# Nanobody variants against the ESRP2 RRM domain

The target was the RRM domain of human epithelial splicing regulatory protein 2 (ESRP2).

Target sequence: DCVRLRGLPYTATIEDILSFLGEAAADIRPHGVHMVLNQQGRPSGDAFIQMTSAERALAAAQRCHKKVMKERYVEVVPCST

Starting nanobody, numbered sequentially: QVQLVETGGGLVQPGGSLRLSCTASGFTFGDYSMNWVRQAPGKGLEWLSSISGSGGSTTYADSVKGRFTISRDNAKNTLYLQMNSLQPDDTAVYFCARFAPYDDGIILRYWGQGTQVTVSS

Co-folded model of the target and the binder:
């Protein structure tokens, strides 16, 4: 019931992620946006988004995979928790 | 159910001080290490400081060491960040966060909406 975003711009904000996901953002669980930091405490380029269901996660991945955020292609793939 | 709410941000002149608060609910606050992170305009997230669940161990990023002090009051479910000697480069949205481990790093498992700090004359 989640998707993994890869290749995020290091400057991406929560607002950028929500805008990127568009209509799929309505299917995100409360506190479902999980940013990943590297061991130095800086952006890794990854995030995990918990969706309300596996169906919504698959739909989000199908719609958003390889769309552009801030001039970067972002991979969106379904993942297991 | 988990909520983290940051307050205490505002506009301050260079050299000034602010104290941020983060009120936690929905989990046993004293069982978890807590963290402050920030995001400046046009920049990525930056980890600033961590404190153990008991409050007995603290760590700081080099960029804030000596100027910022993390603390907690487990009886009030509240995390604090005392920020002194503020400079324009400290302008950012500040978030409190509960982390989780990840293979190559850490995940911000829970974090709040953030509070804006602006350092400008």

All structures and binding changes here were computed, not measured in the lab.

## The CDR3 strand along target H34 to L37

The first variant made I106→T in the binder's CDR3 loop, where I106 rested against target L37 and shared a backbone hydrogen bond with it. This variant was predicted to bind far more weakly than the starting design, the current lead. It had no reliable pose, though a smaller, more polar side chain plausibly made a poorer partner for leucine.

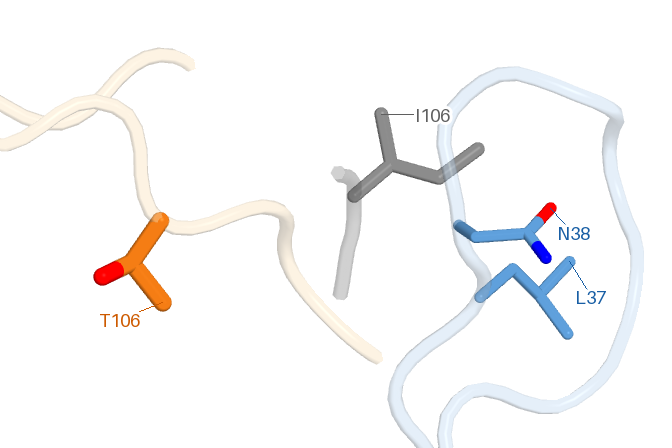
I106→T overlaid on the earlier pose, with the old side chain gray, the new one orange, and target L37 and N38 blue. In every panel, a dashed line is a polar contact in that particular model; a bond that most other predictions lack is treated as absent in the text.

G105→N and I106→P changed that isoleucine along with the glycine that grazed target L37, N38 and Q39. With both introduced, predicted binding weakened sharply, and the binder's placement was uncertain. Proline cannot donate a backbone hydrogen bond and may have disrupted the pairing with target L37, but either mutation could have been responsible.

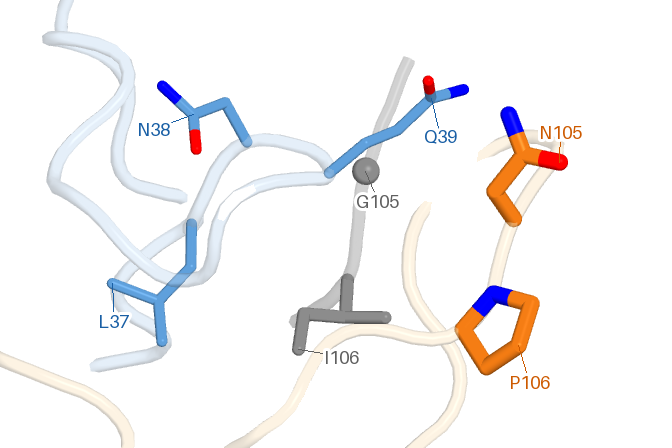
G105→N and I106→P overlaid on the earlier pose, beside target L37, N38 and Q39.

R109→N replaced an arginine whose backbone hydrogen-bonded to target H34. Carrying it, the binder formed a much weaker modelled interaction than the current lead. No dependable pose emerged, and a backbone contact alone did not explain why the side chain mattered.

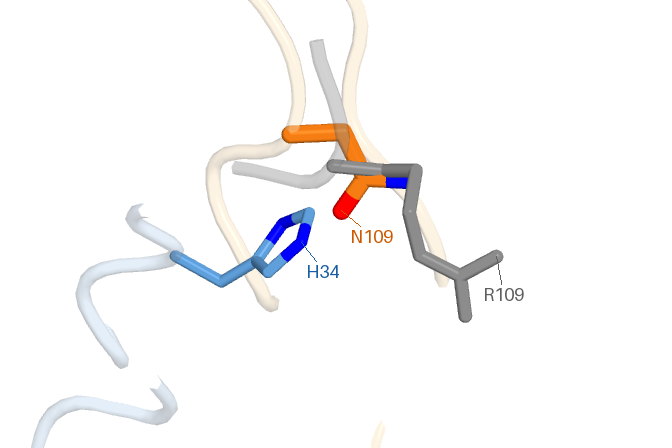
R109→N beside target H34.

G105→I and I107→Y altered the glycine near target L37 and an isoleucine that lay against target H34 and F48. This variant was expected to bind far more weakly than the current lead. Its contacts were uncertain; added bulk at either position may have crowded the interface.

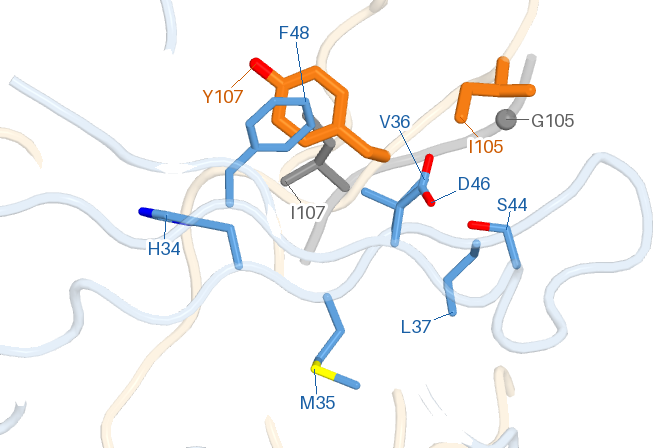
G105→I and I107→Y among target residues including H34, L37 and F48.

L108→S replaced a leucine that paired backbones with target M35 and leaned on target L37. With serine introduced, computed binding fell steeply. There was no trustworthy pose, but the likely cost was the loss of hydrophobic cover for target L37.

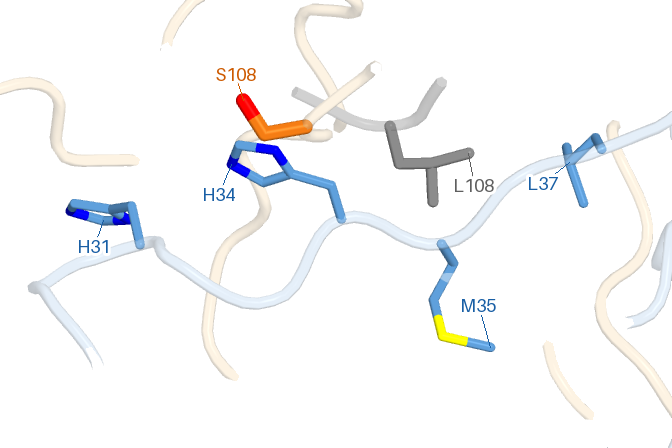
L108→S overlaid on the earlier pose, with target H31, H34, M35 and L37.

G105→W changed only the glycine that skimmed target L37, N38 and Q39. Carrying tryptophan, the binder formed a weaker predicted interaction than the current lead and could not be placed reliably. The loop may have needed glycine's small size or backbone freedom.

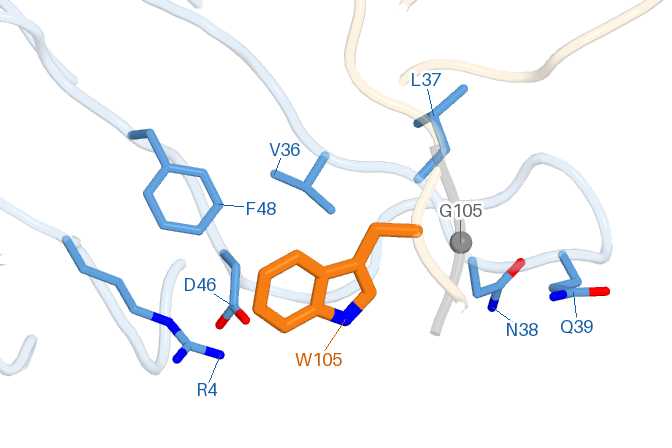
G105→W with nearby target residues including L37, N38 and Q39.

I106→L and L108→S changed both side chains that sat against target L37. The variant was predicted to bind far more weakly, so the starting design remained the current lead. No clear pose emerged. Serine had already been costly alone, leaving the effect of I106→L unknown.

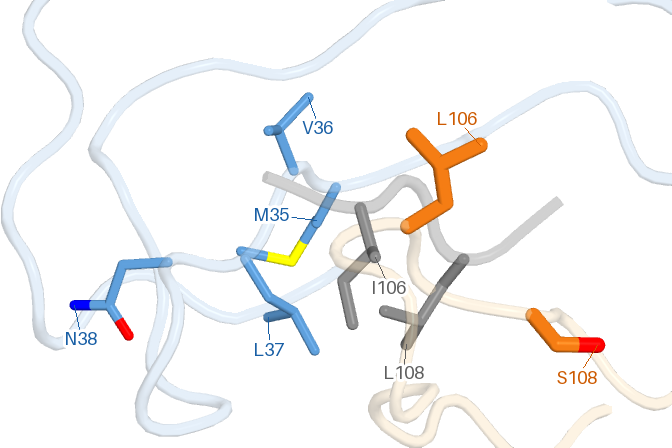
I106→L and L108→S beside target M35, V36, L37 and N38.

## Across CDR3 and the rim of the interface

D103→E lengthened an acidic binder residue that had no lasting contact with the target. With glutamate introduced, predicted binding improved, and this variant became the current lead. E103 made no steady contact either, but binder E46 in the framework gained packing and a salt bridge with target R42, and binder D104 settled against target Q39. The benefit seemed indirect, perhaps a shift in how the binder sat.

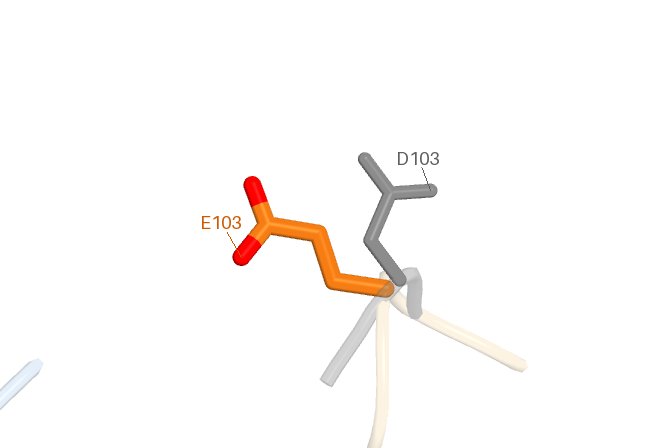
D103→E, with no target residue close enough to draw.

F99→L and Y110→I replaced two aromatic residues, the first brushing target L37 and the second resting on target H31. Carrying both mutations, the binder formed a far weaker modelled interaction than the current lead. The pose was unreliable. Losing tyrosine's ring against the histidine may have hurt, though neither mutation was tried alone.

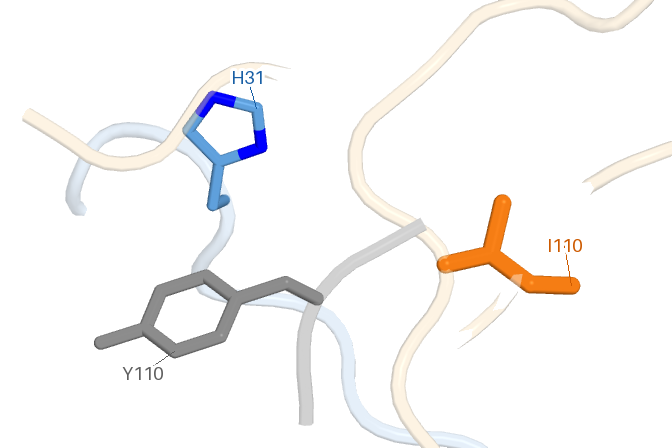
Y110→I overlaid on the earlier pose, beside target H31.

Y102→K removed a tyrosine that covered target V36 and F48 and hydrogen-bonded to target R4. This variant was expected to bind much more weakly than the current lead, and it had no convincing pose. Lysine probably covered the hydrophobic patch poorly while bringing positive charge near the target's arginine.

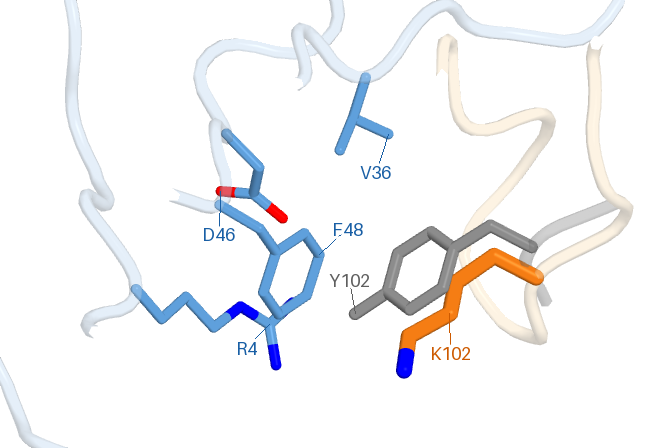
Y102→K with target R4, V36, D46 and F48.

D104→G replaced an aspartate that touched target Q39 and hydrogen-bonded to it through the binder's backbone. With glycine introduced, predicted binding stayed about the same, and the mutation was not kept. G104 only grazed target N38 and Q39, and binder I106 lost its packing on target L37. Those contacts were apparently dispensable in this variant.

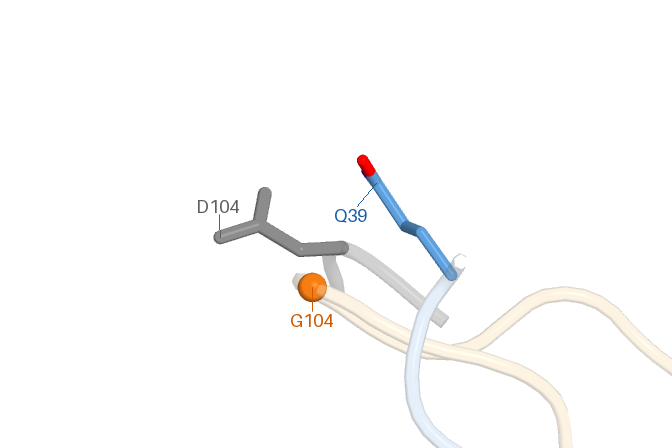
D104→G beside target Q39.

R109→M changed the arginine that, in the current lead, both lay against target H34 and made a backbone hydrogen bond to it. Carrying methionine, the binder formed a far weaker computed interaction. With no reliable pose to inspect, the reason remained unclear.

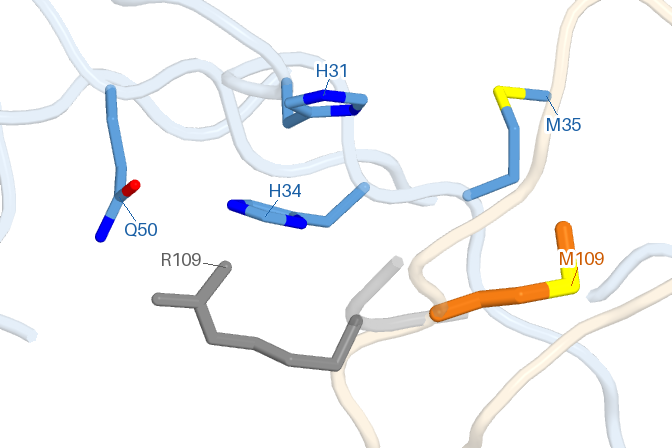
R109→M overlaid on the earlier pose, with target H31, H34, M35 and Q50.

F99→A removed a ring that made only glancing contact with target L37. The variant was predicted to bind more strongly than the current lead and took its place, with E103 retained. A99 had no steady target contact, but binder I107 gained packing on target V36, while binder Y102 lost its hydrogen bond to target R4. Removing bulk may have let CDR3 settle better onto the hydrophobic surface.

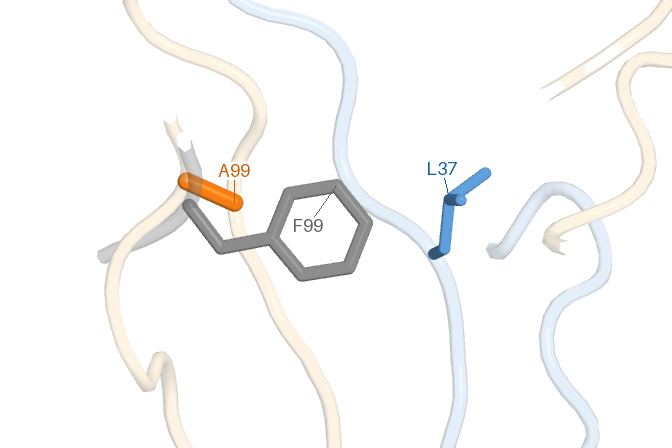
F99→A near target L37.

## Around target H34 and the Q39 loop

G105→T put a branched side chain on the glycine bordering target L37, N38 and Q39. With threonine introduced, predicted binding dropped far below that of the current lead, leaving no dependable pose. Since a modest side chain and a large one had each hurt here, backbone geometry seemed a likelier cause than size alone.

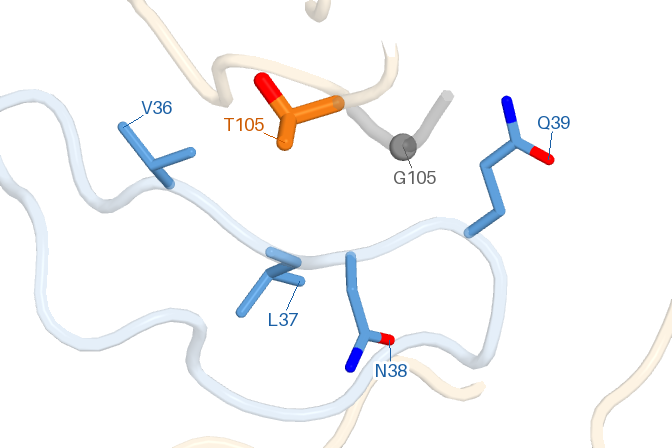
G105→T beside target V36, L37, N38 and Q39.

R109→Y swapped the arginine lying against target H34 for an aromatic residue. Carrying tyrosine, the binder formed a modelled interaction that roughly matched that of the current lead, which stayed in place. Y109 still rested on the histidine, though without the backbone hydrogen bond, suggesting that positive charge was not required here.

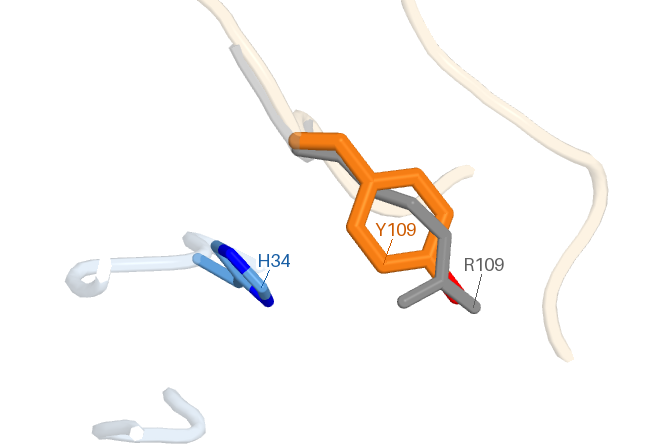
R109→Y beside target H34.

R109→P replaced the same arginine, with its packing and backbone hydrogen bond to target H34. This variant was expected to bind far more weakly than the current lead. Its placement was uncertain, but proline's rigid ring may have distorted the backbone next to the pairing between binder L108 and target M35.

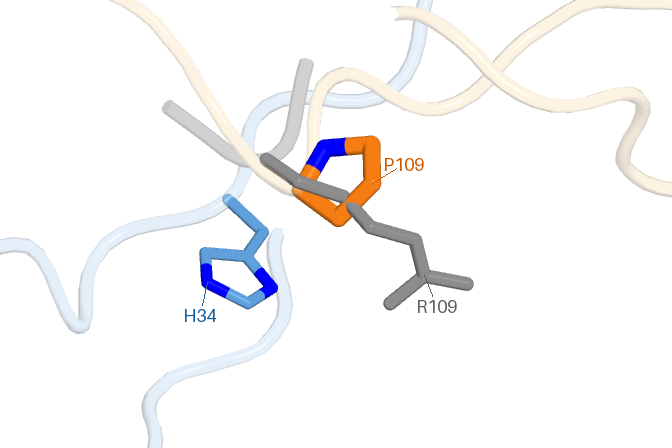
R109→P beside target H34.

E103→D restored the original aspartate at a position without steady target contact, while R109→E reversed the charge against target H34. With both introduced, predicted binding improved, and the variant became the current lead. D103 still made no lasting contact, and E109 kept the packing and backbone hydrogen bond to the histidine. Glutamate may have suited the local electrostatics, but the unchanged contacts did not explain the gain, and neither mutation was isolated in this background.

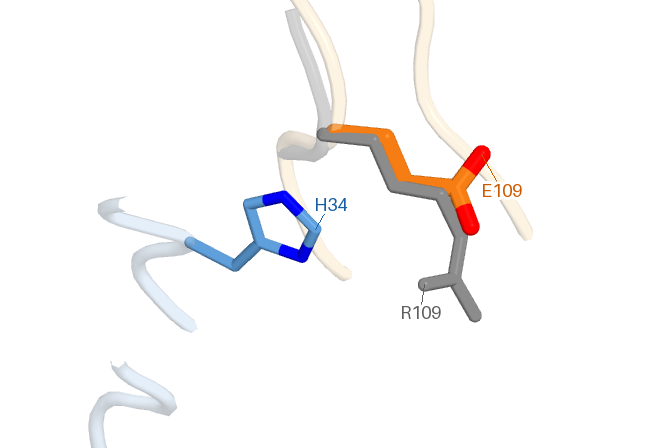
R109→E beside target H34.

S54→D added a charge in CDR2, at a serine with no steady target contact, and D104→N removed one from the residue touching target Q39. Carrying both, the binder formed a weaker predicted interaction than the current lead. D54 made no lasting contact and N104 still touched target Q39, so the contacts revealed neither the cause nor the mutation responsible.

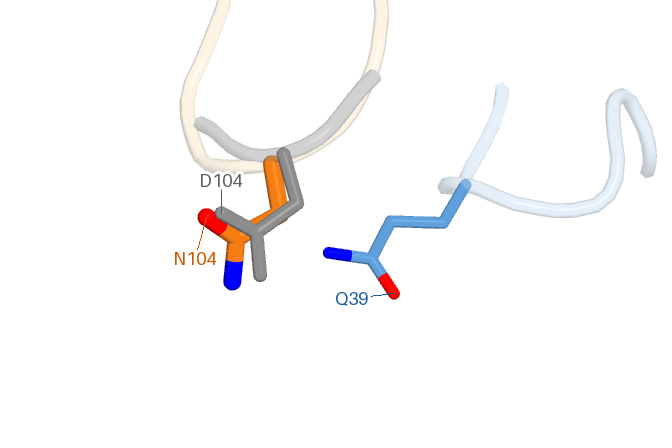
D104→N beside target Q39.

## The interface as a whole

The best design carried F99→A and R109→E, with position 103 back at its original aspartate. It had a confidently modelled interface and was predicted to bind far more strongly than the starting nanobody.

Final sequence: QVQLVETGGGLVQPGGSLRLSCTASGFTFGDYSMNWVRQAPGKGLEWLSSISGSGGSTTYADSVKGRFTISRDNAKNTLYLQMNSLQPDDTAVYFCARAAPYDDGIILEYWGQGTQVTVSS

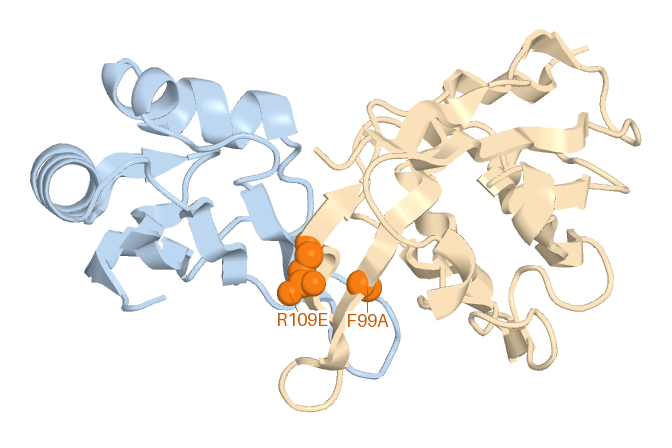
The final complex, with the target pale blue, the binder pale orange and the side chains that differ from the start as orange spheres.

The predictions favored a CDR3 that paired its backbone with the target's strand at M35 and L37, using hydrophobic I106 and L108 to cover target L37. Binder I107 and aromatic Y102 covered target V36 and F48, and binder Y110 rested on target H31. The framework, which was never mutated, extended the interface: L45 and W111 supplied hydrophobic packing around target M35, E46 formed a salt bridge with target R42, and binder V2, Q39 and W47 added hydrogen bonds.

Around that core, the predictions favored a small alanine at binder position 99 and glycine at 105, while 104 tolerated losing its side chain. At 109 they favored glutamate, tried together with D103, and accepted arginine or tyrosine, but disfavored asparagine, methionine and proline in the designs where those were tried. They also argued against small polar residues at 106 or 108, lysine at 102, and adding a side chain at 105.